# Fitting a minibinder to a Microbacterium response regulator

The surface we considered lay on a response regulator transcription factor from Microbacterium, of which our sequence may represent a single domain. It took in parts of two helices, along with neighbouring strands and loops, and it mixed hydrophobic side chains with polar and charged ones.

The target sequence was: MGASSPMIAVVIDDDAAERSSVIEVLARAGLAVHSVSPATAVESVRRYSPVVTVLSIDIPDIPDTDGFEIARRIRAESATYLVVLSTRSAQSDVILGYQSGADCYMTKPLRPLELRARVEAMLRRARRS

The starting binder, 84 residues long, was: MNAISFFNALLNLVTLGFEINEETLEEYLGLIDQMGIDEDDLEDIAEEVDEEEEEEEESGFDPEVLEQMREVIEALIEKLEERQ

Co-folded model of the target and the binder:
Amino acid sequence: MGASSPMIAVVIDDDAAERSSVIEVLARAGLAVHSVSPATAVESVRRYSPVVTVLSIDIPDIPDTDGFEIARRIRAESATYLVVLSTRSAQSDVILGYQSGADCYMTKPLRPLELRARVEAMLRRARRS
Amino acid sequence: MNAISFFNALLNLVTLGFEINEETLEEYLGLIDQMGIDEDDLEDIAEEVDEEEEEEEESGFDPEVLEQMREVIEALIEKLEERQ
Repeated sequence: MGASSPMIAVVIDDDAAERSSVIEVLARAGLAVHSVSPATAVESVRRYSPVVTVLSIDIPDIPDTDGFEIARRIRAESATYLVVLSTRSAQSDVILGYQSGADCYMTKPLRPLELRARVEAMLRRARRS
Repeated sequence: MNAISFFNALLNLVTLGFEINEETLEEYLGLIDQMGIDEDDLEDIAEEVDEEEEEEEESGFDPEVLEQMREVIEALIEKLEERQ
């Protein structure tokens, strides 16, 4: 008797320590986690149909695309619960994150307990429906 | 879906401590316009805030933040009623 397939999360974060913390939070919430590069982020969301996507927009090496553009592309194709992580804490940046399709905008440094609380709240609501 | 996203957006913006003034309210109005949120949706979101406030330990949300969210929601409703 095999276990049913778990729900999927996708993580896009170039900082290794931060990425590990995000993966641990999502795995402890029972999600099957796929860590992918910024270049494959949109394709990966399309492929995996994740219930949660965590995107760090502080990506240094895509010269013709910013992190908010990646968020917009993800939202255009998916209803995933989109968490944006950013060092940008100005009000205009936070609003731009939500305008780009984020469901949750978290400023760095990552607070794992806060991320866990928000993901678990979303999962509770998804299970009710 | 849009109502849940706005609840989370408002929670985030209030938690970060941005001032509530005419400029910020206009920005919130722009956001709810983009999300397609109307006055009925705002009333539903206000009820969700009330429910979370009553469930203090289970909600995990700061009561002061929830109160500020209510104040912003009420101000937005007033702004939308002025359009009518």

Every structure and outcome here came from computation, and none was checked by experiment. A script chose the replacements, all in the binder, and each candidate was compared with the incumbent, the best design up to that point. At the outset, the prediction could not place the binder on the target with confidence.

## Candidate 1: E48Q

We began with E48Q, which scored below the incumbent. Glutamine kept roughly the shape of glutamate while removing a negative charge from the binder's third helix. Neither version had a dependable position on the target, so no contact could explain the decline.

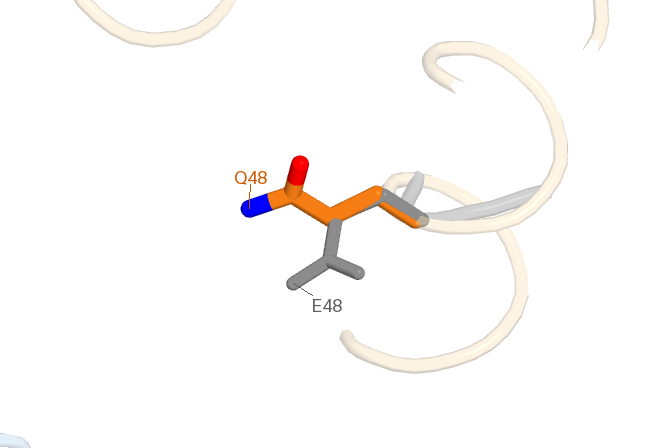
E48Q is shown with the old binder laid onto the new pose and no target residue near enough to draw; in the close-ups, old side chains are gray, new ones orange and target residues blue. Here and below, any dashes link polar atoms that lie close in one sampled model; the description keeps to bonds found in a majority of the models.

## Candidate 2: N12T

N12T scored about level with the incumbent. In the binder's first helix, it exchanged an amide for a branched side chain bearing a hydroxyl. The docking remained uncertain, and asparagine stayed.

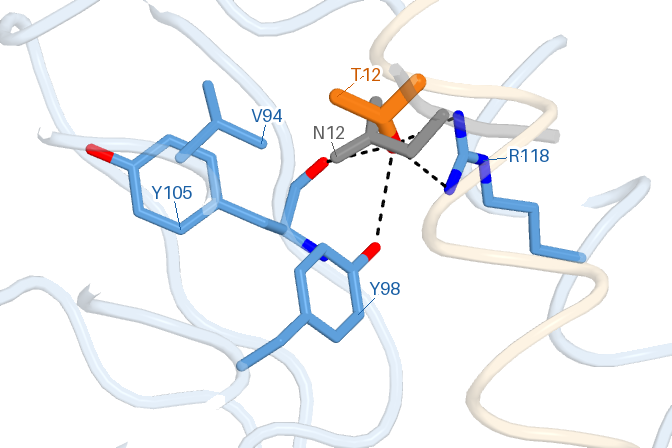
N12T is shown with target V94, Y98, Y105 and R118.

## Candidate 3: A9R

The predicted effect of A9R was negative. A small methyl group in the first helix became a long, positively charged chain. Without a trustworthy pose, we could not tell whether size or charge was responsible.

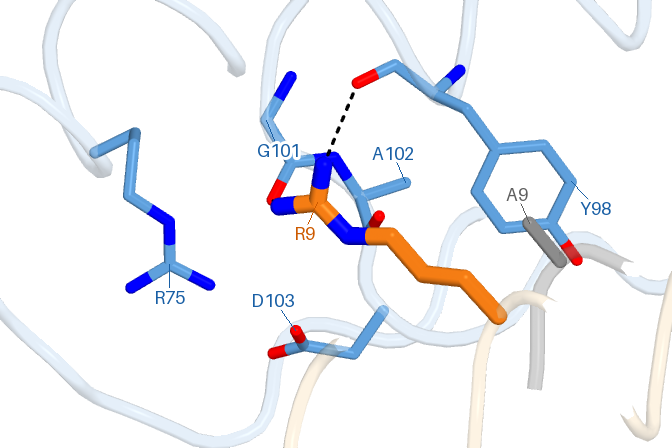
A9R appears with target R75, Y98, G101, A102 and D103.

## Candidate 4: N12D

With N12D, the predicted effect was neutral. Aspartate nearly matches asparagine in shape but is negatively charged, and its side chain normally cannot donate a hydrogen bond. The binder still had no settled placement, and the incumbent stood.

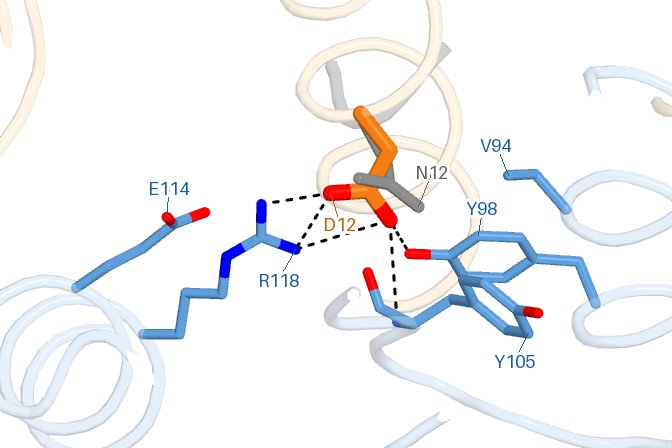
N12D is drawn with target V94, Y98, Y105, E114 and R118.

## Candidate 5: A9T

A9T came in below the incumbent. Threonine is uncharged and only modestly larger than alanine, but its branching close to the backbone makes it less comfortable in a helix. That was a possible cost, though the docking was too uncertain to support any explanation from contacts.

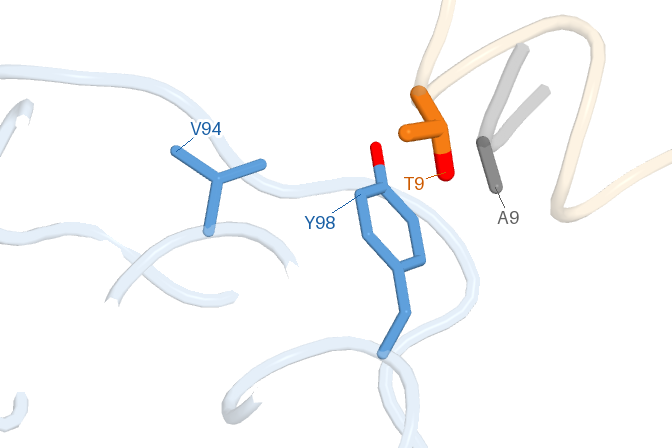
A9T is shown beside target V94 and Y98.

## Candidate 6: L11R

L11R made no appreciable difference to the prediction. Turning a hydrophobic residue of the first helix into a charged one was a substantial chemical change, yet the complex remained unresolved. Leucine was retained.

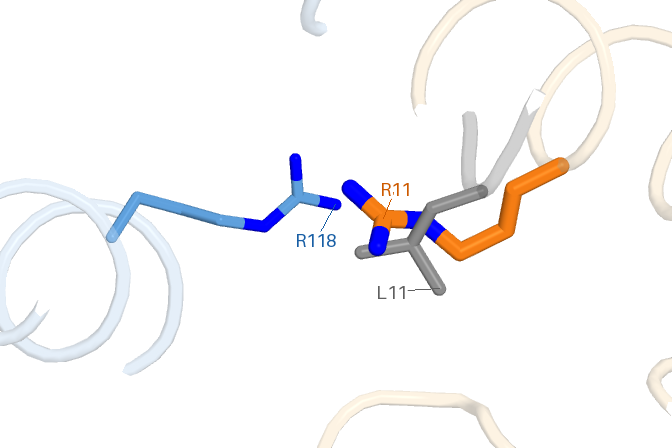
L11R appears with target R118.

## Candidate 7: A9E

For A9E, the predicted effect was negative, again without a reliable pose. Positive, neutral and negative replacements had now all scored below alanine. All were larger, which suggested that a small side chain suited binder position 9, although no contacts were available to confirm it.

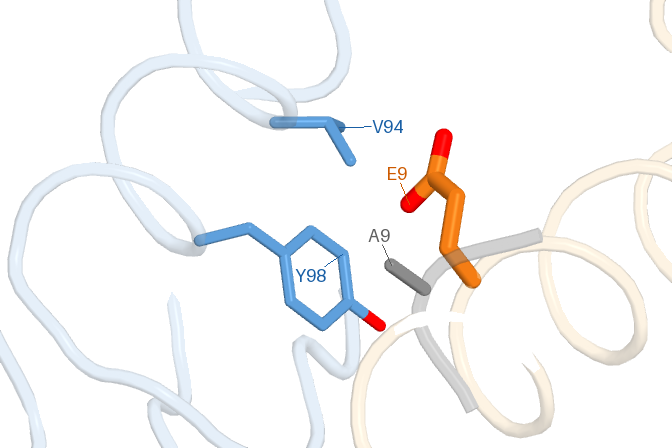
A9E is drawn beside target V94 and Y98.

## Candidate 8: N12S

N12S scored on a par with the incumbent and was not adopted. Serine offered a shorter polar side chain, but the binder's placement stayed in doubt. A tie between two unresolved complexes told us little about what this residue might do at an interface.

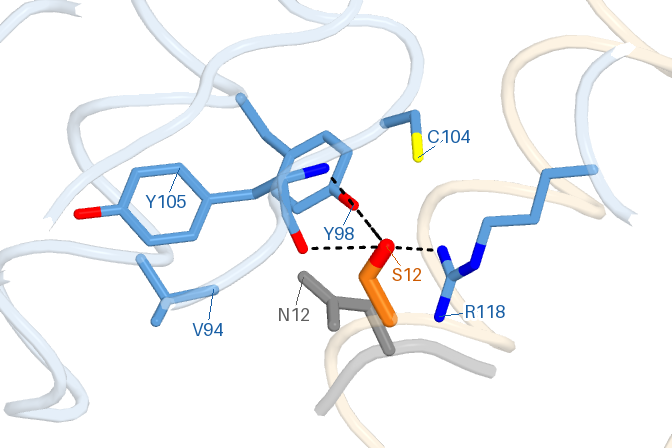
N12S is shown with target V94, Y98, C104, Y105 and R118.

## Candidate 9: N8Q

The next replacement, N8Q, scored below the incumbent. It preserved the amide at this position in the first helix and moved it one carbon farther from the backbone. Reach may have mattered, but neither design docked clearly enough to show how.

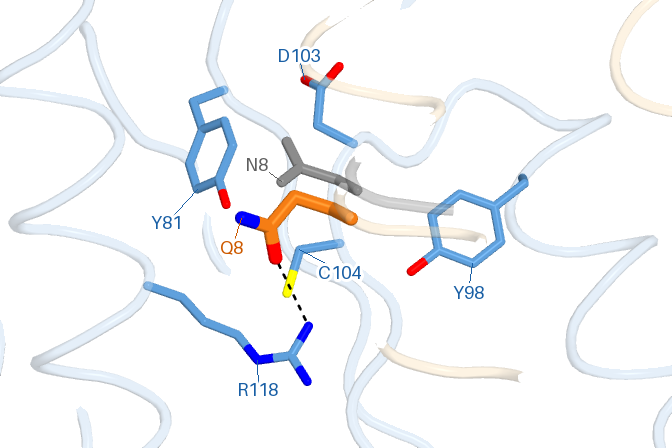
N8Q appears with target Y81, Y98, D103, C104 and R118.

## Candidate 10: N8V

N8V had a negative predicted effect. Valine is compact, branched and hydrophobic, and its side chain makes no hydrogen bonds. No dependable interface emerged from which to read a cause.

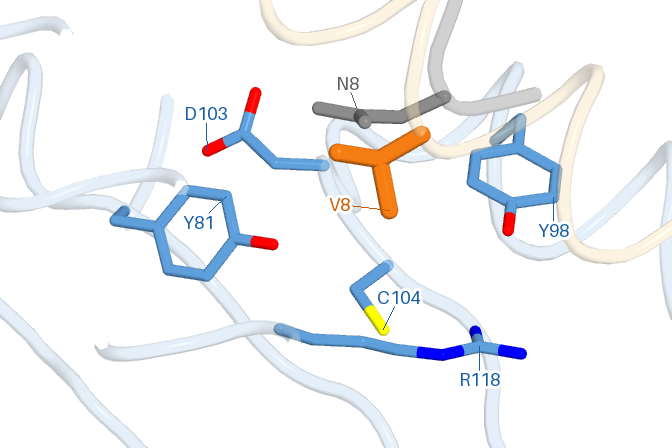
N8V is drawn with target Y81, Y98, D103, C104 and R118.

## Candidate 11: N8W

Tryptophan, introduced by N8W, scored below the incumbent too. Its large aromatic surface left the docking unresolved. Asparagine had now outscored a longer amide, a small hydrophobe and a bulky ring, hinting that its combination of short reach and polarity was useful.

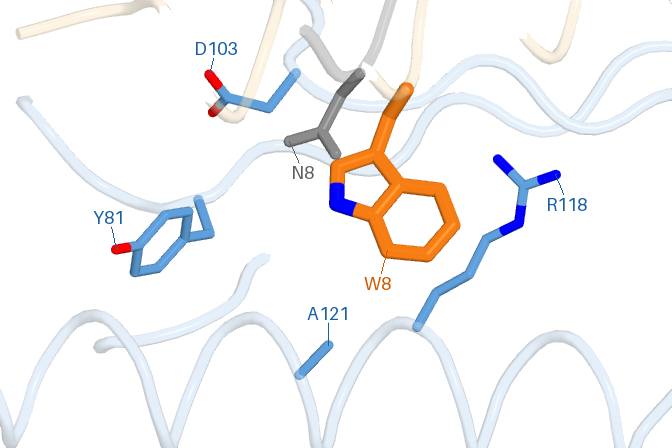
N8W is shown with target Y81, D103, R118 and A121.

## Candidate 12: S5L

The predicted effect of S5L was negative. Near the start of the first helix, a small hydroxyl-bearing residue gave way to a larger hydrophobic one. Leucine generally favors helices, but it brought no credible pose, and the reason for the drop stayed open.

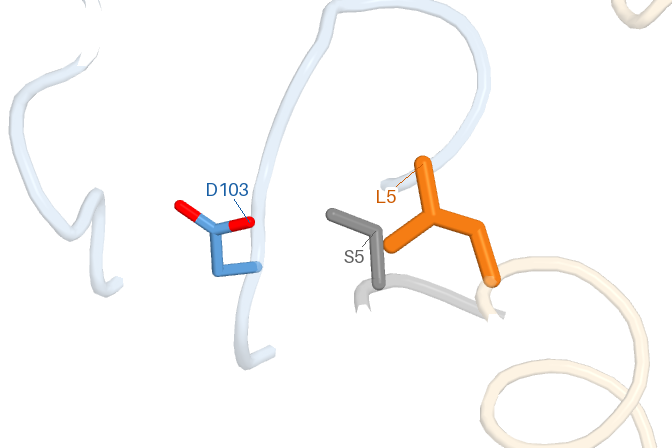
S5L appears beside target D103.

## Candidate 13: N12R

N12R fell below the incumbent. The three compact polar replacements at this position had been neutral, so arginine's length or positive charge may have been the difficulty. With the binder still not reliably placed, that remained a guess.

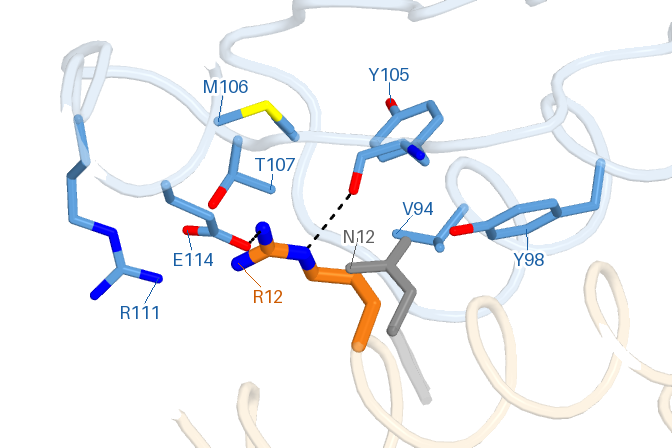
N12R is drawn with target V94, Y98, Y105, M106, T107, R111 and E114.

## Candidate 14: S5A

S5A scored far above the incumbent and took its place. Where serine had given no dependable docking, alanine gave a defined complex, with binder A5 resting against D103 in a target loop.

The replacement removed just one oxygen atom. Alanine favors a helix more than serine does, and its methyl group can sit close to another surface without needing a hydrogen-bond partner. Leucine also favors helices, yet it had scored below serine. The likeliest reading was that this spot called for a side chain both nonpolar and small, allowing the first helix to lie close to the target. We carried A5 forward.

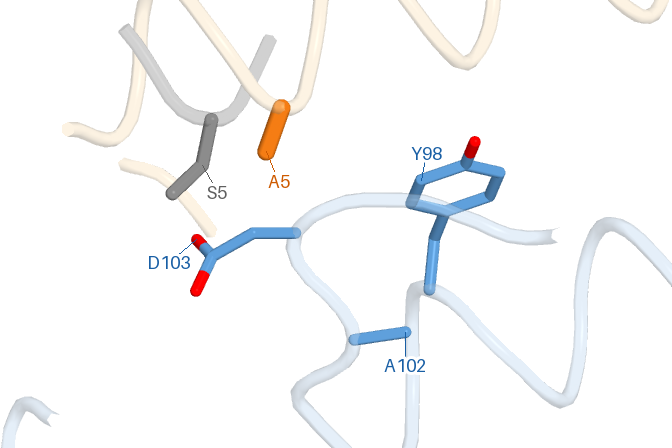
S5A is shown with target Y98, A102 and D103.

## Candidate 15: I4F

I4F, made on the design carrying A5, had a positive predicted effect. Isoleucine in the binder's first helix had touched target Y81 and R125. Phenylalanine kept both contacts and also reached target D103, A121 and M122.

The broad, flat ring appeared to fill the space between the target's strand and helix more completely, meeting the nonpolar side chains of A121 and M122. Elsewhere, binder L31 lost its contact with target I95, but the balance was favorable. The design with F4 and A5 became the incumbent.

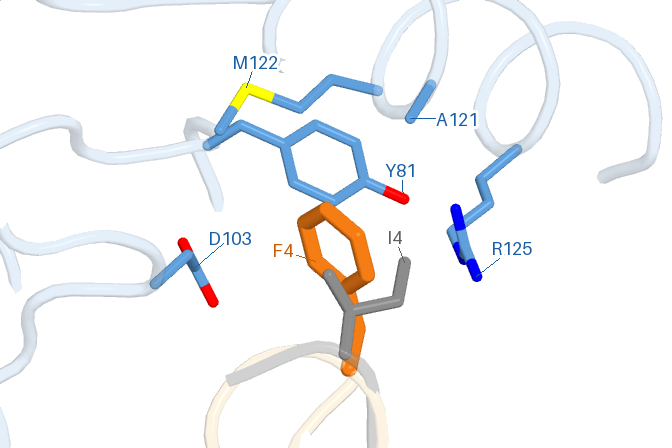
I4F appears with target Y81, D103, A121, M122 and R125.

## Candidate 16: F18W

With F18W, the candidate scored far below the incumbent. Phenylalanine, in a binder loop, had nestled against target S89, A90, Q91 and V94. Tryptophan still touched Q91, formed a hydrogen bond to it and reached I95, but it lost the other three partners. Binder L31 also came away from target Y98.

The larger ring probably could not occupy the same niche, and the new hydrogen bond seemed poor compensation for the lost fit. We kept F18.

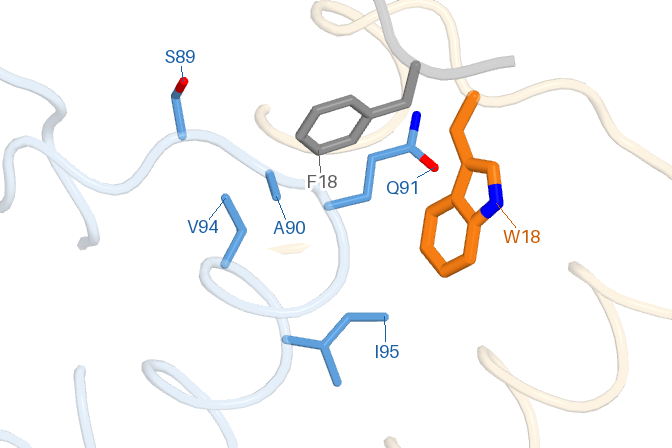
F18W is drawn with target S89, A90, Q91, V94 and I95.

## Candidate 17: N12S

N12S returned, now alongside F4 and A5, and its predicted effect was strongly negative. Asparagine had lain against target V94 and made hydrogen bonds to Y98 and the backbone of Y105. Serine kept hydrogen bonds to both and leaned against Y98, but no longer reached V94.

The changes spread across the interface. Binder A5 lost target D103, binder F18 lost target V94, and binder Y28 lost target I95. In exchange, binder N8 and L13 gained packing against target D103 and V94, respectively. We inferred that the shorter side chain satisfied its polar partners at the price of shifting the binder. The same replacement had been neutral earlier, perhaps because there had been no defined interface to disturb. N12 stayed.

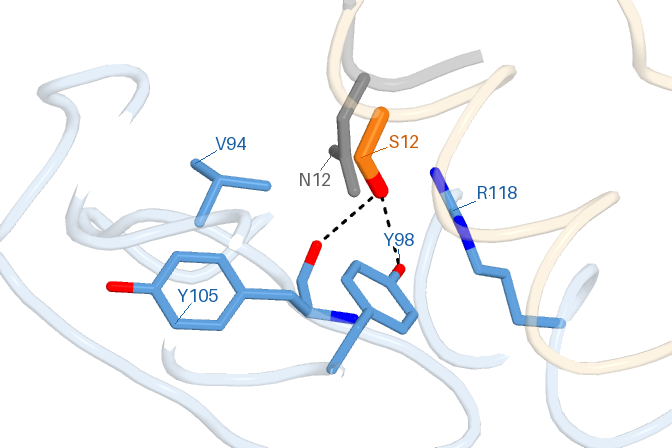
N12S is shown with target V94, Y98, Y105 and R118.

## Candidate 18: E55N

E55N left the prediction essentially unchanged. Neither glutamate nor asparagine at this position in the binder's third helix made a persistent contact with the target, which plausibly explained why the lost charge mattered so little. The incumbent remained.

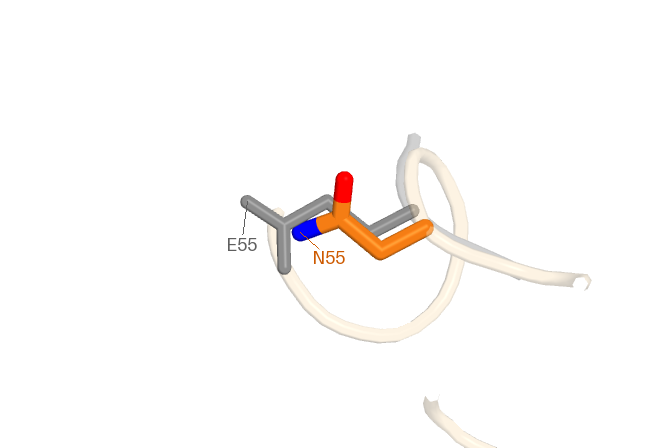
E55N is shown with no target residue near enough to draw.

## Candidate 19: L31H

L31H landed far below the incumbent. Leucine, in the binder's second helix, had pressed against target Y98 and Q99, whereas histidine touched only I95. Nearby, binder Q34 lost both its packing against target Q99 and its hydrogen bond to that residue's backbone, and binder M35 lost target Y98.

A flat, polar ring was apparently a poor substitute for leucine's hydrophobic branches, and this stretch of helix seemed to lose its seating as a result. We kept L31.

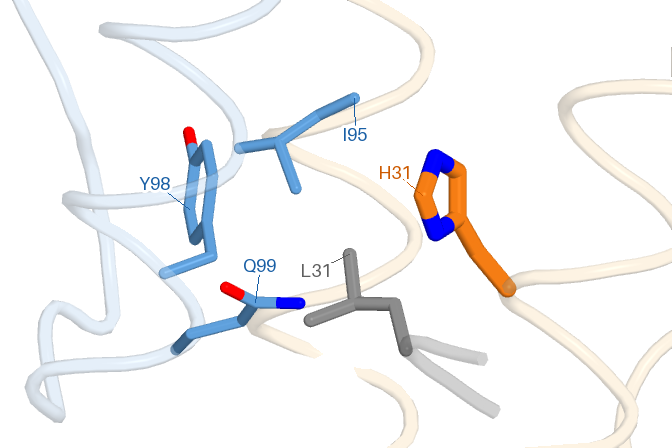
L31H appears with target I95, Y98 and Q99.

## The resulting design

The best design overall carried two replacements, S5A and I4F. It scored far above the starting binder, and its interface was predicted with confidence.

Its sequence was: MNAFAFFNALLNLVTLGFEINEETLEEYLGLIDQMGIDEDDLEDIAEEVDEEEEEEEESGFDPEVLEQMREVIEALIEKLEERQ

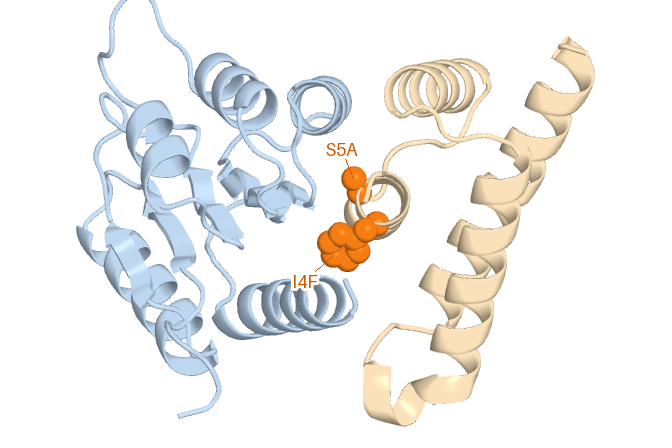
The whole final complex is shown with the target in pale blue, the binder in pale orange and the side chains that differ from the start as orange spheres.

## What the target wanted from a binder

Along the binder's first helix, the predictions favored a large aromatic residue beside a very small one: F4 spanning target Y81, D103, A121, M122 and R125, and A5 against D103. They also favored asparagines at binder positions 8 and 12, which hydrogen-bonded to the target backbone at D103 and Y105, respectively. Target Y98 was a hub, taking hydrogen bonds from the backbone of binder N8 and from N12, and touching binder A9, L31 and M35. The preferences for N8 and the small A9 were less secure, since their alternatives were tried only before a pose had emerged.

Beyond that helix, the models favored phenylalanine at binder position 18, against target S89, A90, Q91 and V94, and hydrophobic leucine at 31, against target Y98 and Q99. Binder E48 formed a salt bridge with target R125, consistent with keeping an acid there, although its replacement was also tried only without a pose. Binder L16, E27, Y28 and Q34 contacted target T107, Q91, I95 and Q99, respectively, but were never varied.

The predictions argued against extra bulk at binder positions 5, 9 and 18, a shortened side chain at 12 once the interface had formed, and a polar ring at 31. Above all, they favored side chains sized to their sites, since gaining or preserving a hydrogen bond did not make up for disturbed packing.